Interviewer: The starting design is a nanobody against adenylate kinase from Actinomycetes.

Target: MALSLVVPIFGPPAAGKTTLTLRLGSASGRRVFRLREHVSKEVLAATATSSEQLGWIDEFTVAEALRSYFKAAHDDPDVHTVLLDNFPGSANQVDQLLTTLWMLTPTPHIEAIEVVTDVRTLKQRARNRKVCHRCERDPISDPRLPAIPSSDDPWQCAHCGSLLHPRRGDSPRLLKARMQRYHHTAAGIRAGFTDSGITVTQLDTTNTIDGAAELLAPLLISRSRSL

Starting nanobody: QVQLVESGGGSVQAGGSLRLSCAASGVLSGVVIMGWFRQAPGKQREFVAAIRTSDGKTYYADSVKGRFTITRDNAKNTMYLQMDSLKPEDTAVYYCNAKKLASPGGFEDYWGQGTQVTVSS

The two are predicted to dock like this:
């Protein structure tokens, strides 16, 4: 089976993009691309999230990560779908993604998803989001994946029992800066896709992330089979 | 329906130059990108260069950057690949490719028959 579907998922911080990709990406033949997982520890340290760069990774590094990842995915017969978690983050990254995918033959279908969520819900989710340092061994001790708390103790990981922590990038100051970056870049991302004949589907996660995943799942099945 | 016809292939010595042409005809509305792929004997087809039809932005494989130049003449619906400083490893059949939007986010690939490029040392 060849890589046939690529699903970029972008949106404001704390909108539930990682939760969405974790749920949808567990199905057979699906993979999730997270840029930070394909970048060296040295680059991650140099672009620390607490800095004015807000974790921004330079364009040369992004291009290499995409090229290497999608070559491997294209060559893997067990992969038919790739979901990109929180990528692209700018118009330039749209161009980098499309360039990478257009180098593949046959060209996979591209389903661009913009997650939309009201601001009150974003702030509530950021305030409540916790991470597990044991389940996610981040190279610079800045885990990003949402942990599920135990029903008995909201600060205990339901999976491994370890103490949970707030996610570093969800502090009020960093969240505001990340929201401002998204607001500044979002129109360029949409235009980058639409100028290339790719519709951007808006997916509302305000009510629940699980409900949004249920809405998206049939589309992913349909697109992966229509090829 | 898109039809692609390549020309301009041939044999040259290392360090020489060739210019490939790809004439496109048929229903060209919806073609978003045109480009060149190549296939050497015993190897998989690989990307060489592409040009986006909307704004003329170009893209190159690392192995050809600085040596190859892709251009397009919109009036003639013809794409060109200028190949300079040719190396024996550039020896391949070169295929013209067009990617036409068939549905939102869905692309159809169209191919020419290919033209042989042989670079002698």
């Amino acid at each position: 089976m060849a890589l046939s579907l690529v699903v970029p998922i972008f949106g404001p911080p704390a909108a539930g993009k990682t939760t969405l990709t974790l749920r949808l990406g567990s199905a057979s033949g699906r993979r999730v691309f997270r840029l930070r997982e394909h970048v060296s520890k040295e680059v991650l340290a140099a672009t620390a999230t607490s800095s004015e760069q807000l974790g921004w990774i330079d364009e040369f590094t992004v291009a290499e990560a995409l090229r290497s990842y999608f070559k491997a995915a294209h060559d893997d017969p067990d992969v038919h779908t790739v979901l990109l978690d929180n990528f692209p983050g700018s118009a330039n990254q749209v161009d980098q993604l499309l360039t990478t995918l257009w180098m593949l033959t046959p060209t996979p279908h591209i389903e661009a998803i913009e997650v939309v969520t009201d601001v009150r819900t974003l702030k509530q989710r950021a305030r409540n989001r916790k991470v597990c340092h044991r389940c996610e061994r981040d190279p610079i001790s800045d885990p990003r994946l949402p942990a599920i708390p135990s029903s008995d103790d909201p600060w205990q990981c339901a999976h491994c029992g370890s103490l949970l922590h707030p996610r570093r990038g969800d502090s009020p100051r960093l969240l505001k800066a990340r929201m401002q970056r998204y607001h500044h870049t979002a129109a360029g991302i949409r235009a980058g896709f639409t100028d290339s004949g790719i519709t951007v589907t808006q997916l509302d996660t305000t009510n629940t992330i699980d409900g949004a995943a249920e809405l998206l799942a049939p589309l992913l099945i349909s697109r992966s089979r229509s090829l | 329906q898109v039809q692609l016809v390549e020309s301009g292939g041939g044999s040259v010595q290392a360090g020489g130059s060739l210019r490939l042409s790809c004439a496109a005809s048929g229903v060209l509305s919806g073609v978003v990108i045109m480009g060149w792929f190549r296939q050497a004997p015993g190897k998989q087809r690989e990307f060489v260069a592409a040009i986006r039809t909307s704004d003329g932005k170009t893209y190159y494989a690392d192995s050809v950057k600085g040596r190859f130049t892709i251009t397009r003449d919109n009036a003639k619906n013809t794409m060109y690949l200028q190949m300079d400083s040719l190396k024996p490893e550039d020896t391949a059949v070169y295929y013209c490719n067009a990617k036409k939007l068939a549905s939102p986010g869905g692309f159809e690939d169209y191919w020419g028959q290919g033209t042989q490029v042989t670079v002698s040392s």

With each chain numbered sequentially, not by an antibody scheme, how does the binder sit?

Designer: All structures and outcomes here come from a structure prediction model, so real binding may differ. The binder covers a target helix and neighboring loops. Its Ile33, Arg52 and Lys99 surround target Trp102, while its framework residues Phe37 and Phe47 meet target Met103. In CDR2, Arg52 and Lys57 form salt bridges with target Asp95. CDR3 lies along the loops, where the backbone of its Gly105 hydrogen-bonds to the backbones of target Ile110 and Gly197.

Interviewer: With that as the baseline, what do the binder substitutions p.Tyr59Ile and p.Pro104Val do?

Designer: Predicted binding is about the same. Ile59 keeps the tyrosine's contact with target Thr99 and adds Met103. Pro104 only grazes target Gly197 and Thr199, whereas valine rests against Thr199 and hydrogen-bonds through its backbone to target His109. The added contacts bring no clear benefit, so the baseline stays.

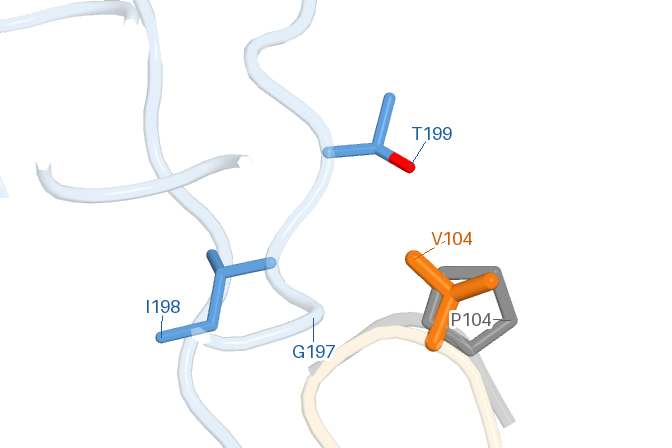
The p.Pro104Val substitution beside target Gly197, Ile198 and Thr199, with the old side chain gray, the new one orange and target residues blue. The close-ups each come from a single predicted structure, whose polar contacts are dashed; the text goes by what most predictions agree on, which may be fewer bonds.

Interviewer: What about p.Pro104Arg alone?

Designer: It underperforms in silico. Arginine makes the same backbone bond to target His109, but gives up proline's light contacts without gaining valine's packing. A long, flexible side chain may offer too little in exchange for proline's rigidity.

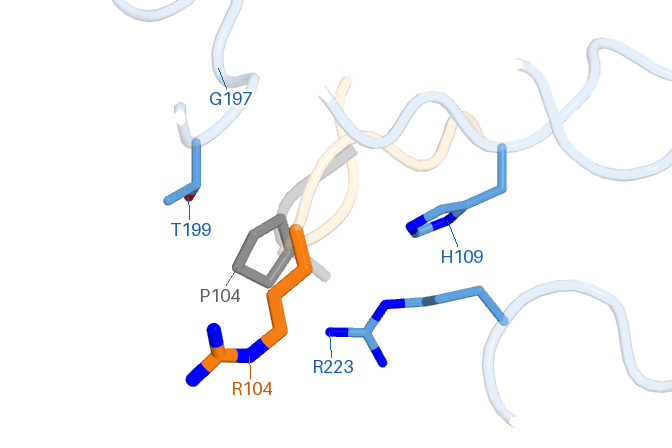
The p.Pro104Arg substitution with target His109, Gly197, Thr199 and Arg223.

Interviewer: And p.Val31Ile with p.Pro104Ala?

Designer: The pair is computed to be roughly neutral and is not kept. Neither residue at binder position 31, in CDR1, holds a steady contact with the target. Alanine, like proline, just brushes target Gly197 and Thr199, and it also grazes His109.

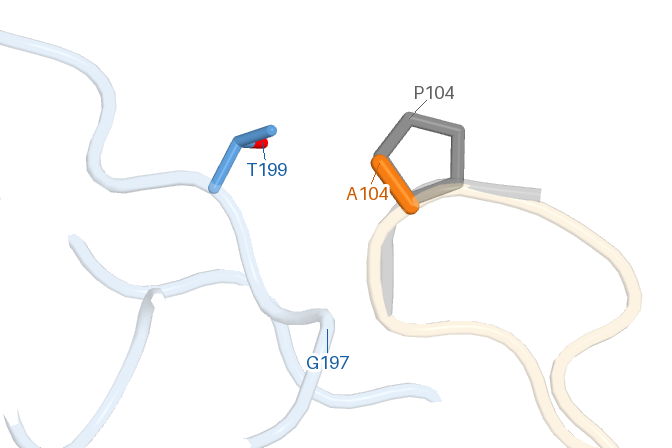
The p.Pro104Ala substitution near target Gly197 and Thr199.

Interviewer: How does the design with p.Pro104Gly and p.Asp109Glu fare?

Designer: Predicted binding is weaker. Glu109 keeps aspartate's bond to the backbone of target Thr107 and also bonds to its side chain, while the Gly104 backbone reaches target Arg223. However, binder Gly105 loses its backbone pairing with target Ile110 and Gly197, and binder Phe107 leaves target Ile198. Glycine may loosen the loop, though either substitution could be responsible.

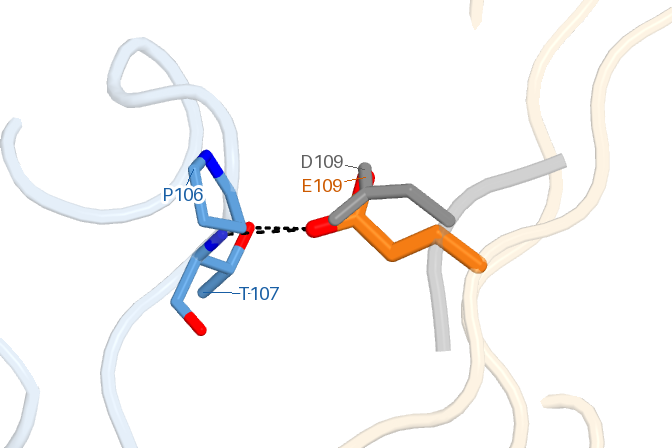
The p.Asp109Glu substitution beside target Pro106 and Thr107.

Interviewer: What happens with p.Lys57Thr and p.Pro104Ile?

Designer: That combination is computed to be unfavorable. Threonine loses lysine's salt bridge to target Asp95 and finds no stable replacement. Ile104 behaves like the earlier valine, contacting target Thr199 and His109. The lost charge pair is a possible cause, but this design doesn't isolate it.

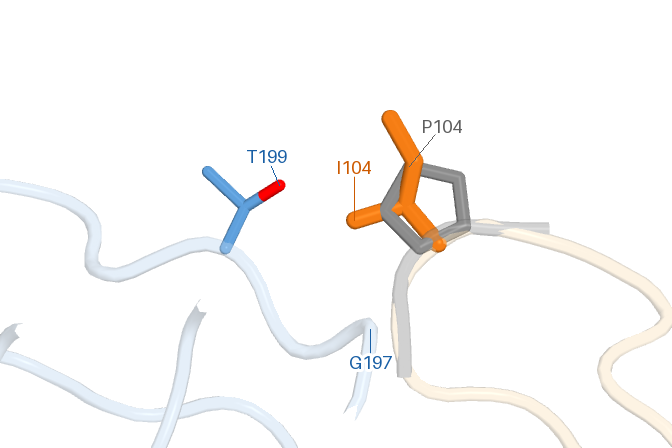
The p.Pro104Ile substitution with target Gly197 and Thr199.

Interviewer: One position along, what does p.Gly105Lys do?

Designer: It makes predicted binding weaker. Glycine's backbone bonds to target Ile110 and Gly197 disappear, and lysine only skims target His109. A long side chain probably keeps the loop from lying close against the target.

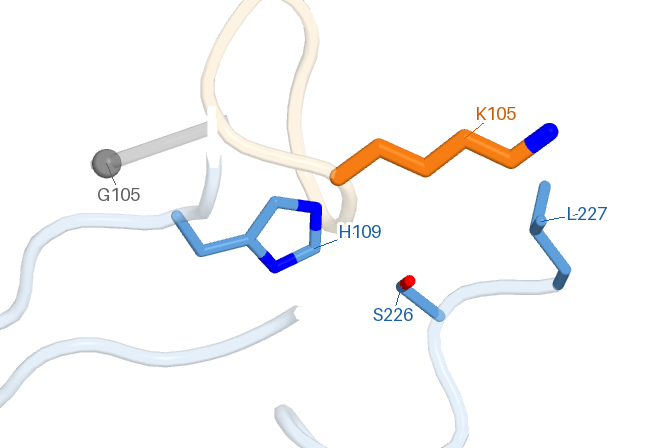
The p.Gly105Lys substitution, with the old binder overlaid on the new pose, near target His109, Ser226 and Leu227.

Interviewer: And p.Gly105Ser?

Designer: This design also underperforms in silico. Serine retains the backbone bond to target Ile110 and adds a hydrogen bond to His109, but the link to Gly197 goes. Even a small side chain seems to disturb the fit that glycine allows.

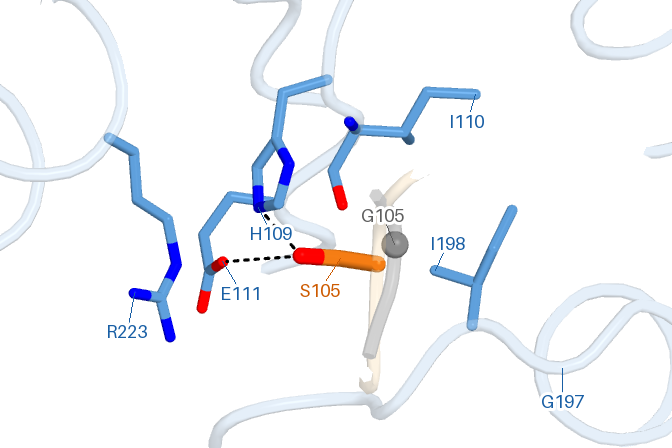
The p.Gly105Ser substitution among target His109, Ile110, Gly197 and their neighbors.

Interviewer: What about p.Gly106Ser?

Designer: Predicted binding is stronger, and this becomes the baseline. Glycine hardly reaches target His109, whereas serine hydrogen-bonds to it. The hydroxyl appears to suit the histidine while leaving binder Gly105 paired as before. Elsewhere, binder Val32 gains contact with target Trp102, binder Lys99 bonds to that tryptophan's backbone, and binder Tyr59 reaches target Met103. The salt bridge from binder Lys57 disappears, which suggests it is dispensable.

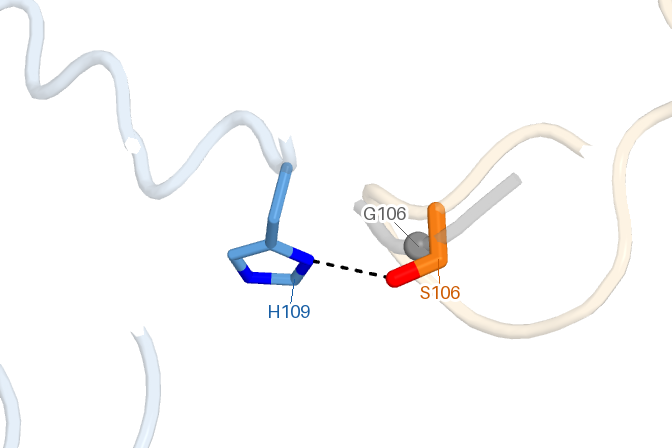
The p.Gly106Ser substitution beside target His109.

Interviewer: With Ser106 in place, what do p.Ile33Met and p.Arg52Lys do?

Designer: Together they outperform the baseline in silico, and both carry forward. Methionine keeps isoleucine's contact with target Trp102 and extends to Thr99. Lysine preserves arginine's salt bridge to target Asp95, exchanging a hydrogen bond to Thr99 for packing against Trp102. These flexible chains may fit the helix more closely, though neither can be credited alone. The gain comes despite binder Asp55 now sitting near the similarly charged target Asp95.

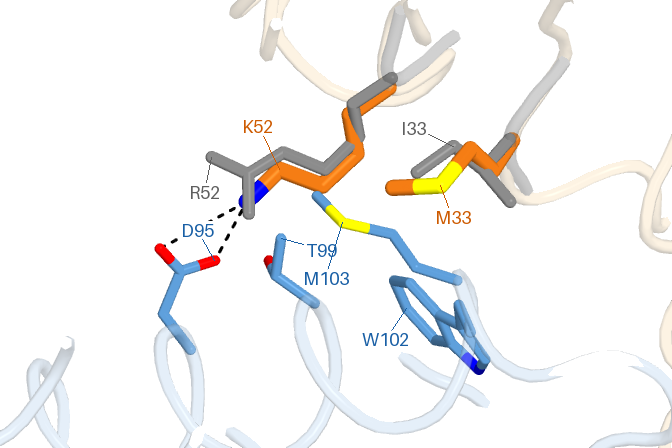
The p.Arg52Lys and p.Ile33Met substitutions with target Asp95, Thr99, Trp102 and Met103.

Interviewer: On that baseline, how does p.Gly105Asp do?

Designer: It is computed to be unfavorable. Aspartate keeps the backbone pairing with target Ile110 and Gly197, and adds hydrogen bonds to Thr199 and a salt bridge to Arg223. But it loses glycine's backbone bond to target His109 and puts a negative charge near target Glu111. Repulsion, or the cost of stripping water from the carboxylate, may outweigh the new bonds.

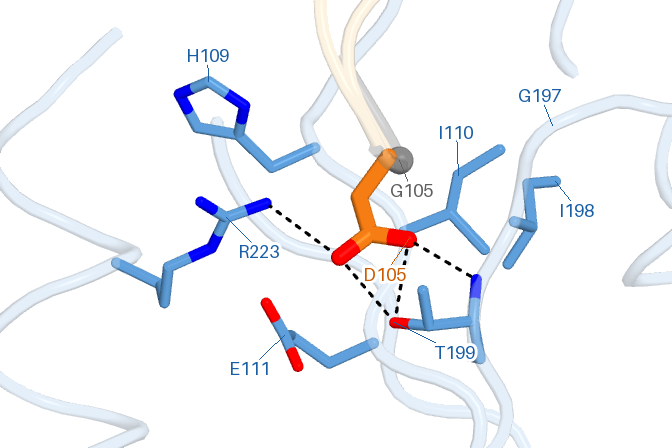
The p.Gly105Asp substitution among target His109, Ile110, Glu111, Gly197, Thr199 and Arg223.

Interviewer: What comes of p.Phe107Tyr with p.Asp109Glu?

Designer: Predicted binding is weaker. Phenylalanine lies against target Trp102, Thr107 and Ile198; tyrosine adds a hydrogen bond to Trp102 and trades Ile198 for Ile110. Binder Asp109 simply rests on target Thr105, while glutamate bonds to Thr105 and Thr107 and touches Pro106. Meanwhile, binder Lys99 loses its packing against target Trp102 and Thr107. The polar additions may disrupt useful packing, but their separate effects are unknown.

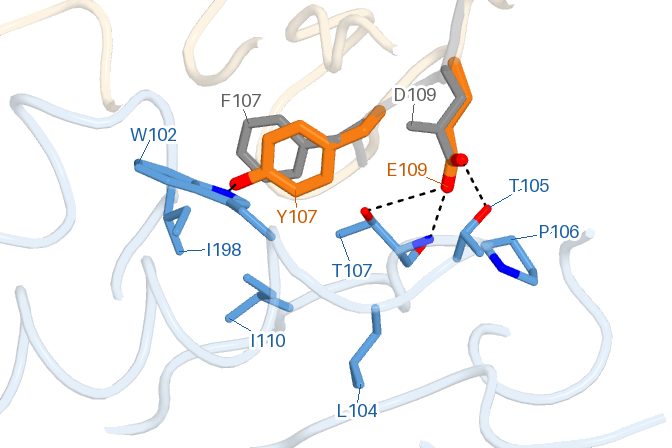
The p.Phe107Tyr and p.Asp109Glu substitutions with target Trp102, Thr105, Pro106, Thr107, Ile110 and Ile198.

Interviewer: And p.Phe107Val by itself?

Designer: The design underperforms in silico. Valine still touches target Trp102 and Thr107 but falls short of Ile198, and binder Lys99 stops packing against target Thr107. The aromatic ring's reach probably matters for spanning this largely nonpolar patch.

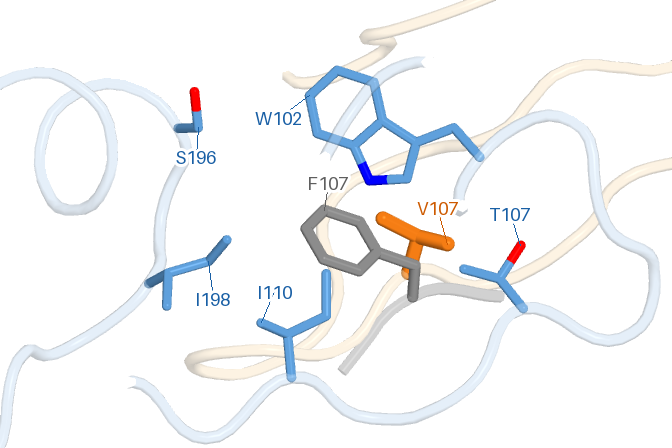
The p.Phe107Val substitution near target Trp102, Thr107, Ile110 and Ile198.

Interviewer: How about p.Tyr59Phe with p.Gly105Pro?

Designer: Predicted binding is far weaker. Phe59 meets target Thr99 and Met103 just as tyrosine does. Proline presses against target His109, Ile110, Glu111 and Arg223 and keeps the Ile110 backbone bond, but loses glycine's bonds to His109 and Gly197. Proline has no amide hydrogen to donate and restricts the backbone, making it the likelier cause, although the substitutions come together.

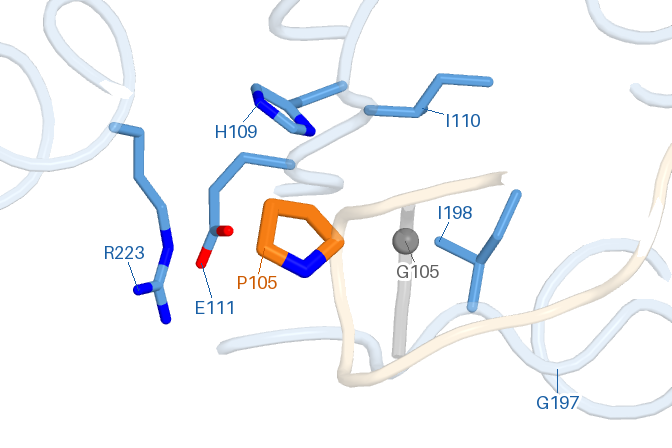
The p.Gly105Pro substitution with target His109, Ile110, Glu111, Gly197 and Arg223.

Interviewer: What do p.Tyr59Thr and p.Gly105Leu give?

Designer: This pair is computed to be unfavorable. The shorter Thr59 keeps target Met103 but loses Thr99. Leucine leans on target Arg223 and retains the Ile110 backbone bond, while those to His109 and Gly197 go. Binder Ser106 also loses its hydrogen bond to target His109. A new backbone bond between binder Pro104 and target Thr199 apparently doesn't compensate, and either substitution may contribute.

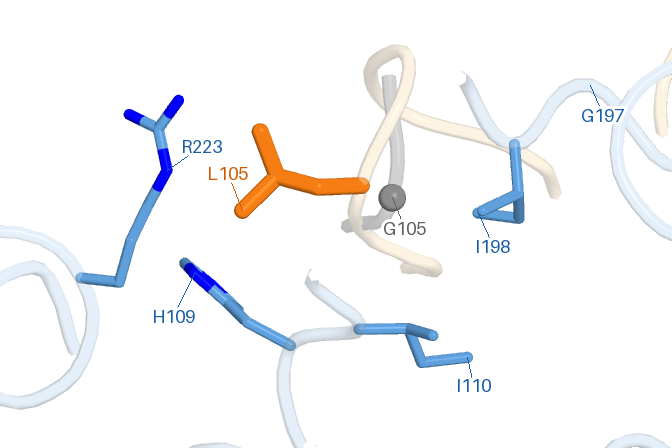
The p.Gly105Leu substitution near target His109, Ile110, Gly197 and Arg223.

Interviewer: Which design is best overall?

Designer: The one carrying p.Ile33Met, p.Arg52Lys and p.Gly106Ser. It far outperforms the starting design in silico, and its interface is predicted with confidence.

Final nanobody: QVQLVESGGGSVQAGGSLRLSCAASGVLSGVVMMGWFRQAPGKQREFVAAIKTSDGKTYYADSVKGRFTITRDNAKNTMYLQMDSLKPEDTAVYYCNAKKLASPGSFEDYWGQGTQVTVSS

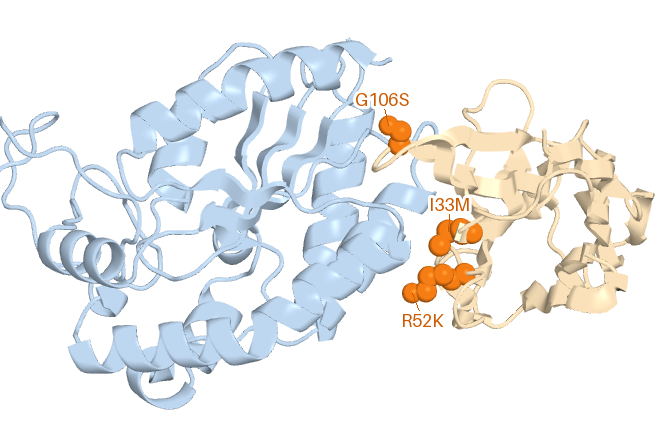
The whole final complex, with the target pale blue, the binder pale orange and side chains that differ from the start as orange spheres.

Interviewer: So what does this target want from a binder?

Designer: At the helix, the predictions favor nonpolar packing around target Trp102, supplied by binder Val32, Met33, Phe107 and the long side chains of Lys52 and Lys99. Binder Lys52 also offers a positive charge to target Asp95, though its advantage is seen only together with Met33. The binder's aromatic Phe47 and Tyr59 cover target Met103, and its Phe37 and Trp111 cover target Thr105.

At the loops, they favor a close backbone fit from CDR3: glycine at binder position 105 to pair with target Ile110 and Gly197, serine at 106 to bond with target His109, and phenylalanine at 107 to reach target Ile198.

They argue most consistently against replacing binder Gly105, since every design that does so underperforms, even with added contacts. Shrinking binder Phe107 to valine or putting arginine at 104 is also disfavored, and glutamate at 109 appears only in unfavorable pairs. Valine and alanine at binder position 104 seem tolerated in the pairs tried, without predicted gain.